# Mutating a minibinder against a DRTGG domain-containing protein

The target was a DRTGG domain-containing protein from Bacillota.

Target sequence: MLIKDIKDLLEAEFLSGEEFSDCEVIAAFGCDLMSDVLAFVEDKTLLLTGLTNPQVIRTAEMLDINTIVFVRGKIPPKDVVDMASEMEMILLATKHTMYTACGILYNNGLKGIKIGGI

Starting binder sequence: GREEVRRRFREFSDEVAEEYGLSDEDRRYIFLILVFLYFEEDAEGDEEYRREFDRARARFSPEILDRIYRFIRQ

Folding the sequences together gives this model.
């Protein structure tokens, strides 16, 4: 699924990385707990989160996660956005809640990741 | 680079988990603790980061934690 299609589906706004809107993600994971994110280090995985602190960006970079969607209309501080922009990360924001945003993407063919083969 | 750091952390996590007969979940939490330690100075004052870090560490014995701390200092 292309990032530009995700933007349109979620009625989202780019916070950074709009120049990369033709990039693709193949899976998504919605999580507000960084300890649970570690199990899913895969290329082209999109993270959906309500966390807006700088550590989200640093942890995402370590896990090779390049695309983050902030849910519930959360907008991270400017210094967090600037950090992500320097790392060439794609940041989107949507007014949809976590469940609704995940549901929209799932219904349009963006699969979840599997834990333990499930 | 970050790719090298990530590879070293994964290898260490696998080694410790095998040595102590730990679950796959515990292996992932070892990796998480290494990531938290790597960014600890940058995360100063971040209460959510500290809470997650403390919770992850609470899963392990002092012996395993000492192994992790020695590794990160290398």
């Amino acid at each position: 699924m292309l990032i530009k299609d995700i933007k349109d589906l979620l009625e989202a706004e780019f916070l950074s990385g709009e120049e990369f809107s033709d990039c693709e993600v193949i899976a998504a994971f919605g999580c507000d707990l960084m300890s649970d994110v570690l199990a899913f280090v895969e290329d082209k995985t999109l993270l959906l989160t309500g966390l807006t602190n700088p550590q989200v960006i640093r942890t995402a970079e370590m896990l090779d996660i390049n695309t983050i969607v902030f849910v519930r209309g959360k907008i991270p501080p400017k210094d967090v956005v600037d950090m992500a922009s320097e790392m060439e990360m794609i940041l989107l924001a949507t007014k949809h809640t976590m469940y609704t945003a995940c549901g929209i993407l799932y219904n349009n063919g963006l699969k979840g990741i599997k834990i333990g083969g499930i | 680079g970050r790719e090298e750091v990530r590879r070293r952390f994964r290898e260490f996590s696998d080694e410790v988990a095998e040595e102590y007969g730990l679950s796959d979940e515990d292996r992932r939490y070892i990796f998480l603790i290494l990531v938290f330690l790597y960014f600890e100075e940058d995360a100063e004052g971040d209460e959510e980061y500290r809470r997650e870090f403390d919770r992850a560490r609470a899963r392990f014995s002092p012996e395993i934690l000492d192994r992790i701390y020695r590794f990160i200092r290398q």

All structures and effects were computed rather than measured, with each mutant judged by comparing predicted interfaces.

## E25Y, E44H and E52A

Together, E25Y, E44H and E52A had a positive predicted effect, and this mutant replaced the starting design as the running best. The starting binder could not be placed reliably on the target, but the mutant could. Its Y25, in helix 2, lay against target F40 and I115, hydrophobic neighbours that plausibly suited a ring better than a carboxylate. A52 in helix 3 grazed target S35, while loop residue H44 made no lasting contact. Each mutation also removed a negative charge, and none could be credited alone.

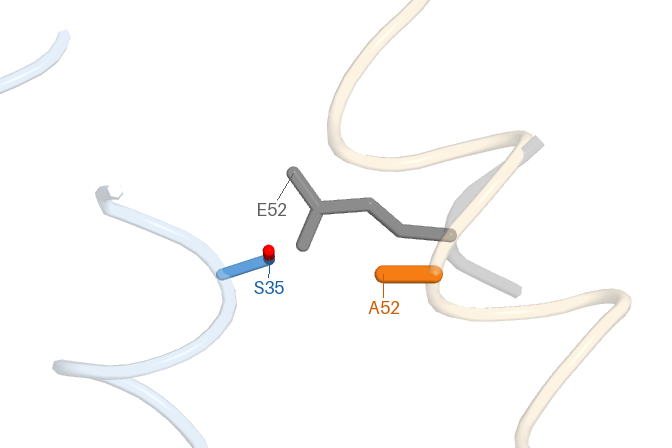
E52A beside target S35, with the old binder laid onto the new pose, the old side chain in gray, the new one in orange and the target residue in blue. Each close-up shows one of several predicted models, with close polar atoms joined by dashes; the text follows the consensus of the predictions, so the two can differ.

## Y29L, F39W and Y49I

The predicted effect of Y29L, F39W and Y49I was negative. In the running best, Y29 and F39 of helix 2 rested on target F40 and M62, respectively. Y49 of helix 3 touched target M34, S35 and Q55 and hydrogen-bonded to T59. The mutant had no dependable placement, perhaps because reshaping all these aromatic side chains spoiled the fit.

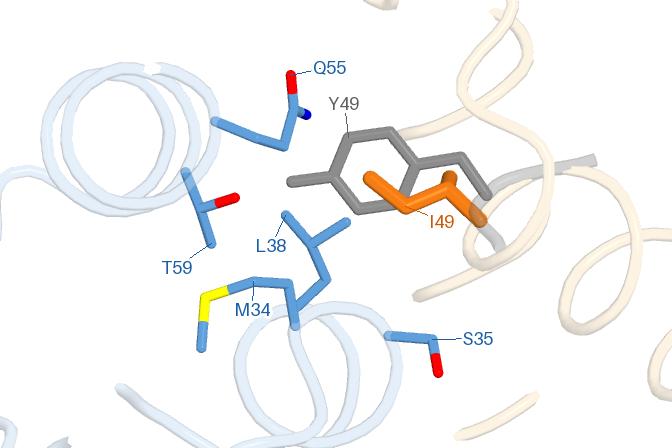
Y49I with target M34, S35, L38, Q55 and T59.

## R2M, G45A and Y49L

R2M, G45A and Y49L gave a positive predicted effect and were carried forward. In helix 1, R2 had formed a salt bridge with target E61, whereas M2 found no steady partner. Loop position 45 had none before or after. L49 kept only the tyrosine's contact with target S35, losing the hydrogen bond to T59.

Nearby, binder D46 traded its hydrogen bond to target Q55 for packing, and binder E48 lost hydrogen bonds to Q55 and the M34 backbone. These changes, mostly losses, did not explain the improvement.

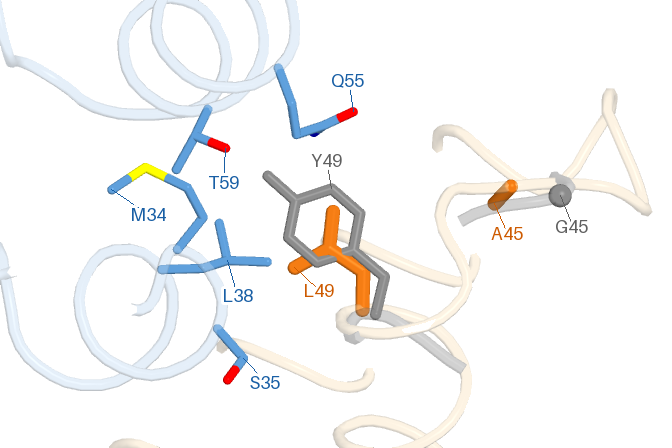
Y49L and G45A with target M34, S35, L38, Q55 and T59.

## Y29R, F31V and L32M

Combining Y29R, F31V and L32M in helix 2 had a negative predicted effect. Position 29 exchanged packing on target F40 for a salt bridge with D36. The smaller V31 lost contact with target L63, and M32 touched target S35 and L38 instead of S35 and A39.

Binder D46 and L49 gained contacts around target Q55, but binder D24 and Y25 let go of target G116 and I115, respectively. The gains apparently did not repay the lost hydrophobic packing.

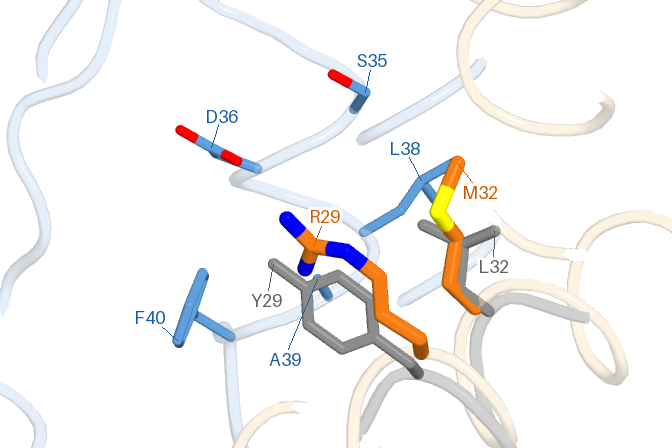
L32M and Y29R with target S35, D36, L38, A39 and F40.

## E18R

E18R was essentially neutral in the prediction and was not kept. Neither glutamate nor arginine at this helix 1 position held a contact with the target, which probably explained why reversing the charge mattered so little.

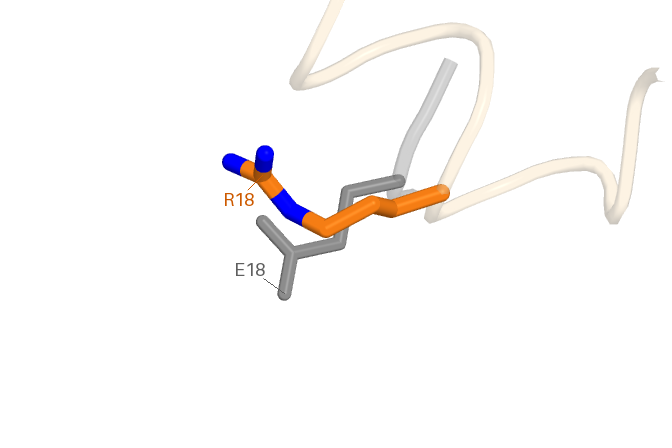
E18R, with no target residue near enough to be drawn.

## R28Y, V35L and E48M

For R28Y, V35L and E48M, the predicted effect was strongly negative. R28 in helix 2 had formed a salt bridge with target E42, hydrogen-bonded to the backbone of F40 and K114, and lain along F40 and I115. Binder V35 had touched target L38, while E48 in helix 3 had hydrogen-bonded to the backbone and side chain of target S35. No reliable complex emerged, probably in part because tyrosine and methionine could not reproduce those polar interactions.

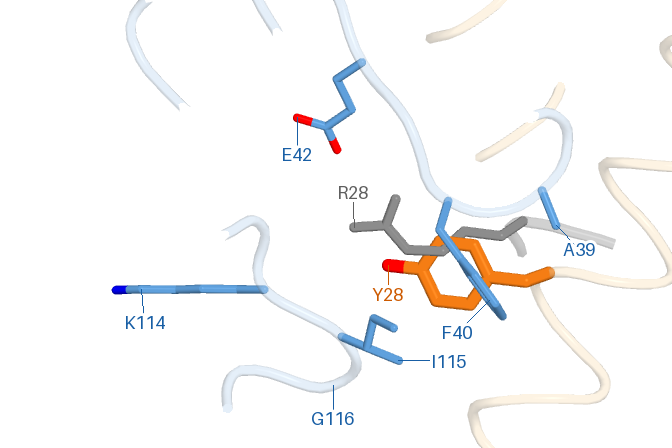
R28Y among target A39, F40, E42, K114, I115 and G116.

## R10P, R28G and Y29E

The mutant carrying R10P, R28G and Y29E showed a large negative predicted effect, and its position on the target became uncertain. R10 in helix 1 had hydrogen-bonded to the backbone of target V41, while binder R28 and Y29 had both leaned on target F40. Besides removing these side chains, the mutations put proline and glycine into helices, which both residues tend to destabilize.

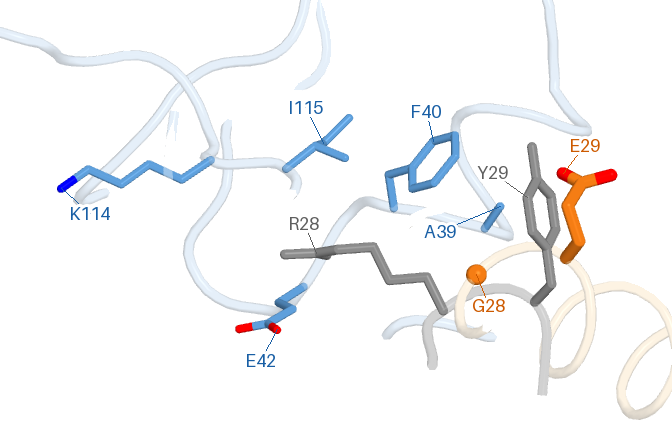
R28G and Y29E with target A39, F40, E42, K114 and I115.

## R6N, D24V and Y25M

R6N, D24V and Y25M were negative in their combined predicted effect. R6 in helix 1 had touched target L63 and paired with the charge of D64. In helix 2, D24 had hydrogen-bonded to the backbone of target G116, and Y25 had covered target F40 and I115. A short, neutral asparagine could not preserve the salt bridge, one possible reason why the mutant found no convincing pose.

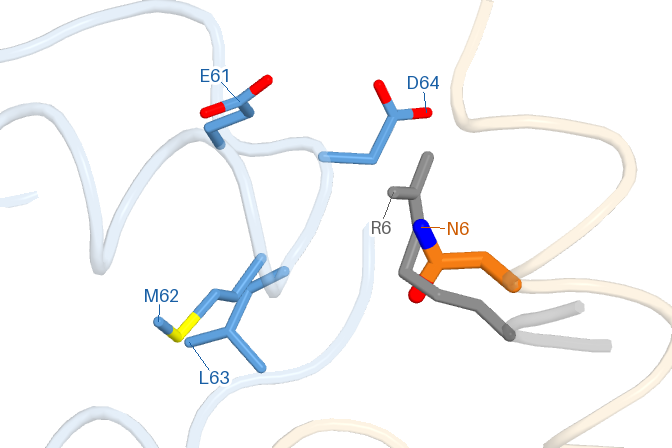
R6N beside target E61, M62, L63 and D64.

## R10E

On its own, R10E had a negative predicted effect. The hydrogen bond to the backbone of target V41 disappeared, as did the contact between binder V35 and target L38. Arginine can donate a hydrogen bond to a backbone carbonyl, whereas a glutamate carboxylate cannot. The nearby acidic target residues E42 and D43 may also have repelled the new charge.

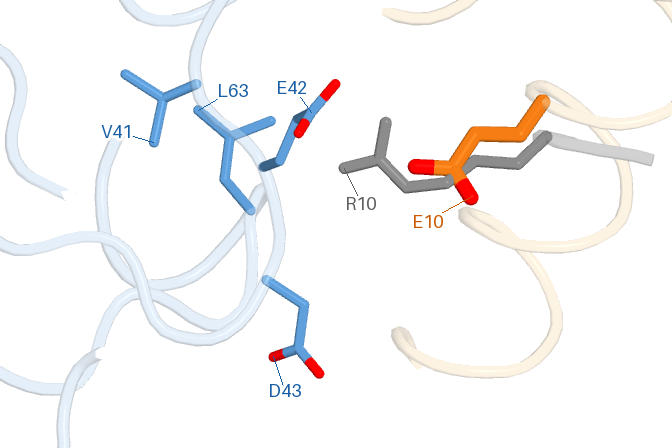
R10E with target V41, E42, D43 and L63.

## Y29R, A52L and R55M

A negative predicted effect followed from Y29R, A52L and R55M, leaving no trustworthy pose. Binder Y29 had rested on target F40, A52 had only brushed target S35, and R55 in helix 3 had lacked a steady partner. Loss of the ring or crowding by leucine could have been responsible, but the mutant did not separate these possibilities.

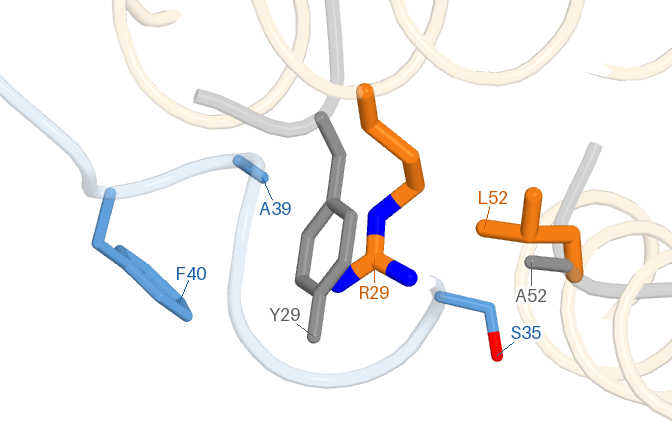
Y29R and A52L with target S35, A39 and F40.

## R6K, D24L and F39V

With R6K, D24L and F39V, the predicted effect was strongly negative, and the binder could not be docked with confidence. Lysine kept the charge with which R6 had met target D64, but lacked arginine's broad hydrogen-bonding group. The leucine side chain could not replace the bond from D24 to target G116, and valine may have been too short to reach target M62 as F39 had.

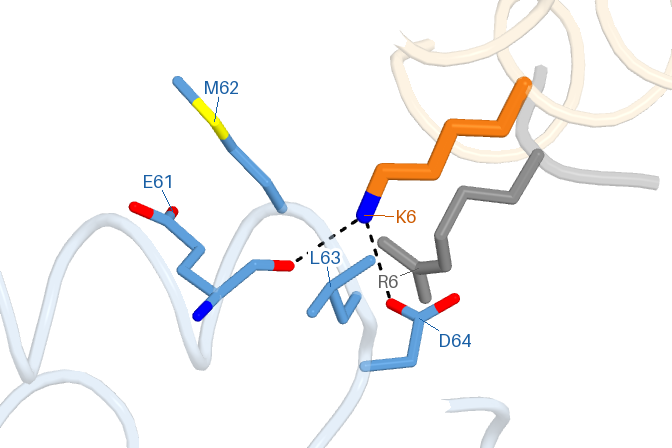
R6K beside target E61, M62, L63 and D64.

## L32I

The single mutation L32I produced a negative predicted effect. L32 in helix 2 had nestled against S35 and A39, small residues on a target helix, and with isoleucine the pose became unreliable. The two side chains are alike in size and hydrophobicity, so shape was the likely cause. Isoleucine branches closer to the backbone, unlike either leucine or the methionine that had retained contact here in an earlier mutant.

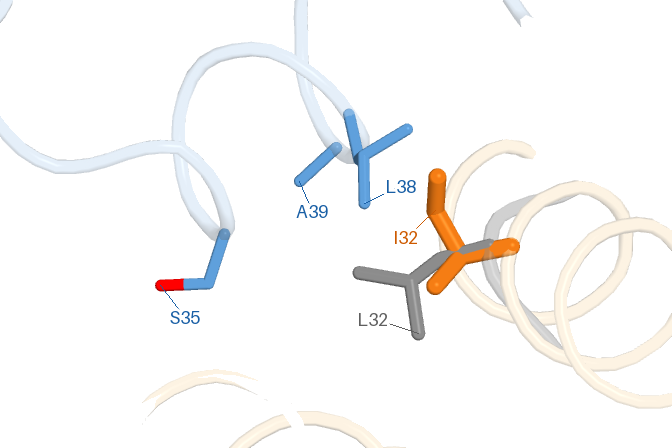
L32I with target S35, L38 and A39.

## F31I, E48K and R55G

F31I, E48K and R55G had a large negative predicted effect and left the complex poorly defined. Binder F31 had touched target L63, and E48 had sat against target L33 while hydrogen-bonding to S35. Lysine could not accept hydrogen bonds as glutamate did. Although R55 had held no target contact, glycine there may have loosened helix 3.

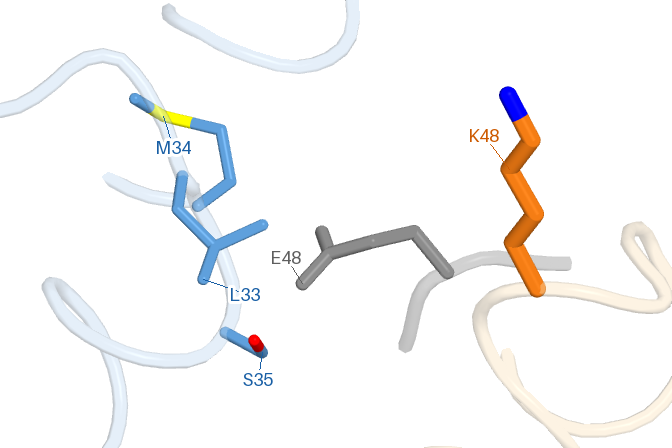
E48K with target L33, M34 and S35, the mutant laid onto the earlier design's pose.

## R10V, Y29E and E48I

The prediction for R10V, Y29E and E48I was strongly negative, with no credible placement. Valine and isoleucine lacked the polar groups through which binder R10 and E48 had bonded to target V41 and S35, respectively. Glutamate at position 29 also put a charge where a ring had met target F40. Any of these changes could have contributed.

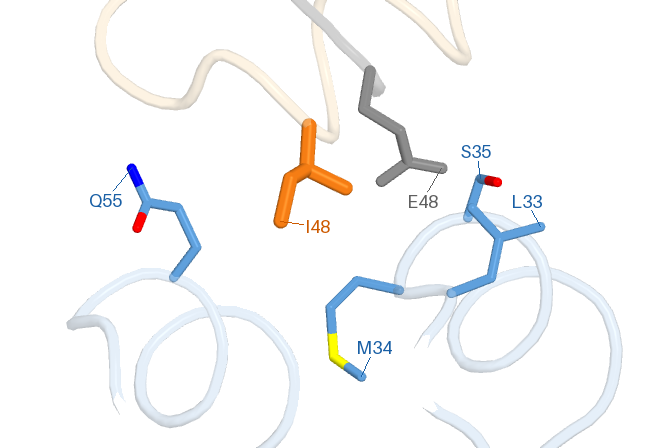
E48I with target L33, M34, S35 and Q55.

## R28Y, F31E and L49W

Introducing R28Y, F31E and L49W gave a strongly negative predicted effect. The mutations removed the binder's salt bridge from R28 to target E42, placed a charge where F31 had met hydrophobic target L63, and added bulk where L49 had touched target S35. Because the resulting pose was uncertain, these remained only plausible explanations.

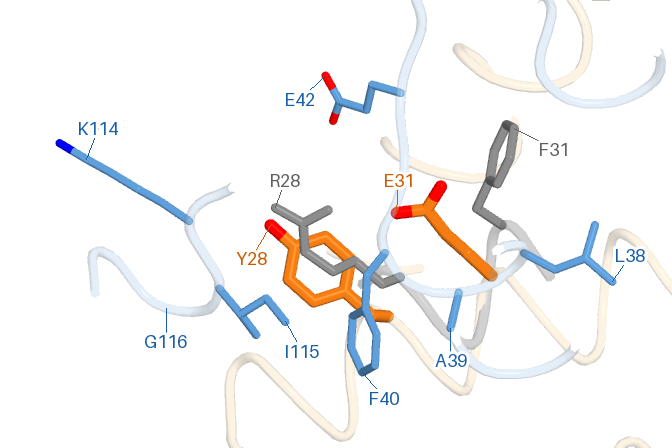
R28Y and F31E with target L38, A39, F40, E42, K114, I115 and G116.

## Y25G, R28F and A52W

The joint predicted effect of Y25G, R28F and A52W was large and negative, and no dependable pose remained. Glycine removed the ring that had covered target F40 and I115, while phenylalanine offered neither the charge nor the hydrogen bonds of binder R28. Tryptophan at position 52 may also have crowded target S35.

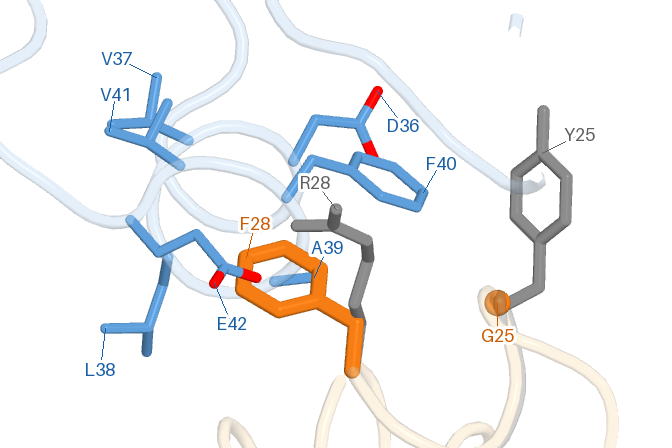
R28F and Y25G with target residues D36 through E42, the mutant laid onto the earlier design's pose.

## R6W, R10K and E48W

R6W, R10K and E48W proved strongly negative in the prediction, and the binder's placement was unresolved. The original side chains had made polar contacts with target D64, V41 and S35, respectively. Lysine preserved the charge at position 10, but the bulky, neutral tryptophans were probably poor substitutes at the other sites.

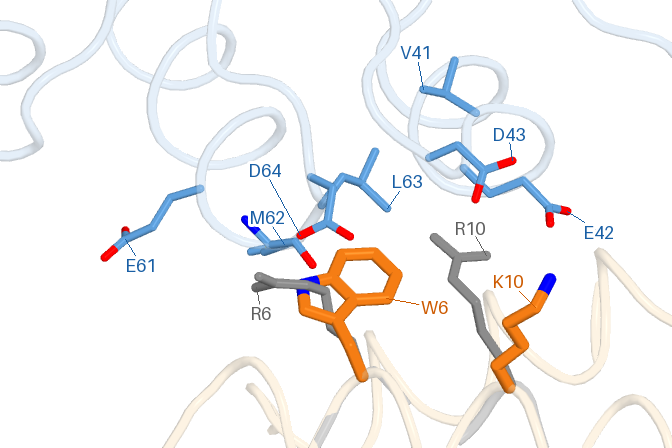
R6W and R10K with target V41 through D43 and E61 through D64, the mutant laid onto the earlier design's pose.

## A43G

A43G had a large positive predicted effect and gave a new running best. Neither alanine nor glycine at this loop position made steady contact with the target, so the effect appeared to be indirect. Binder M2 now settled against target E61 and M62. Binder R28 gained a hydrogen bond to the backbone of target A39 and lost the one to K114, while binder D24 released target G116.

Glycine permits backbone angles that are unfavorable for alanine. It may have relaxed the turn between helices 2 and 3 and let the binder sit differently, although the contacts alone did not explain the size of the gain.

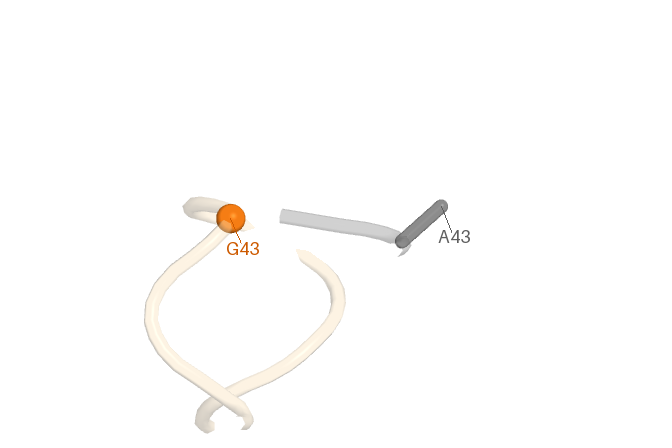
A43G, with the old binder laid onto the new pose and no target residue near enough to be drawn.

## The resulting design

The best design overall carried R2M, E25Y, A43G, E44H, G45A, Y49L and E52A. Their combined predicted effect relative to the start was strongly positive, and the interface was modelled with confidence.

Final binder sequence: GMEEVRRRFREFSDEVAEEYGLSDYDRRYIFLILVFLYFEEDGHADEELRRAFDRARARFSPEILDRIYRFIRQ

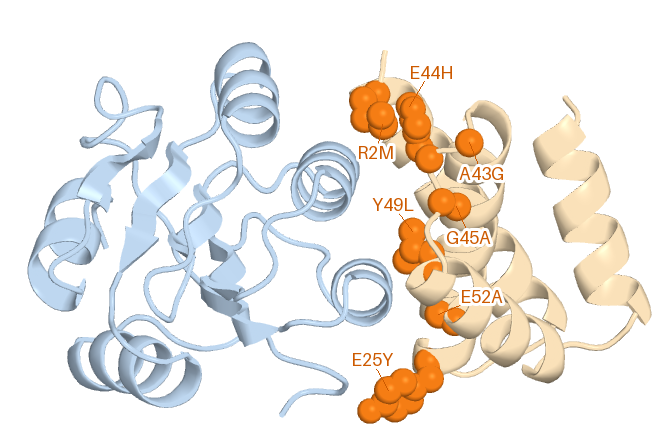
The whole final complex, with the target in pale blue, the binder in pale orange and side chains that differ from the start as orange spheres.

## What the predictions favored for this target

The predictions favored an aromatic and aliphatic face along binder helix 2. In the final complex, binder Y25 covered target F40 and I115, binder Y29 met target A39, and binder L32 fitted against target S35 and L38. Binder F31, V35, Y38 and F39 gathered around target M62, joined by M2 from helix 1. From helix 3, L49 extended the packing to target M34, S35, L38 and Q55.

Around this face, the favored side chains were charged, and several hydrogen-bonded to the target's backbone. Binder arginines served as donors: R6 to target E61 and M62, R10 to target V41, and R28 to target A39 and F40. Binder R27 and R28 also formed salt bridges with target E42. Binder E48 supplied an acceptor for the backbone of target M34 and S35. In the binder's loop, glycine was favored over alanine at position 43, close to where the backbone of H44 and D46 bonded to target Q55.

The clearest changes to avoid, because each was tested alone, were glutamate at binder position 10 and isoleucine at position 32. Every mutant that replaced binder R6, R28 or E48, or the aromatic residue at position 25, 29, 31 or 39, also had a negative predicted effect, although other mutations always accompanied those changes. Overall, the predictions favored preserving the shape of the hydrophobic face and the polar contacts around it while giving the adjoining loop more freedom.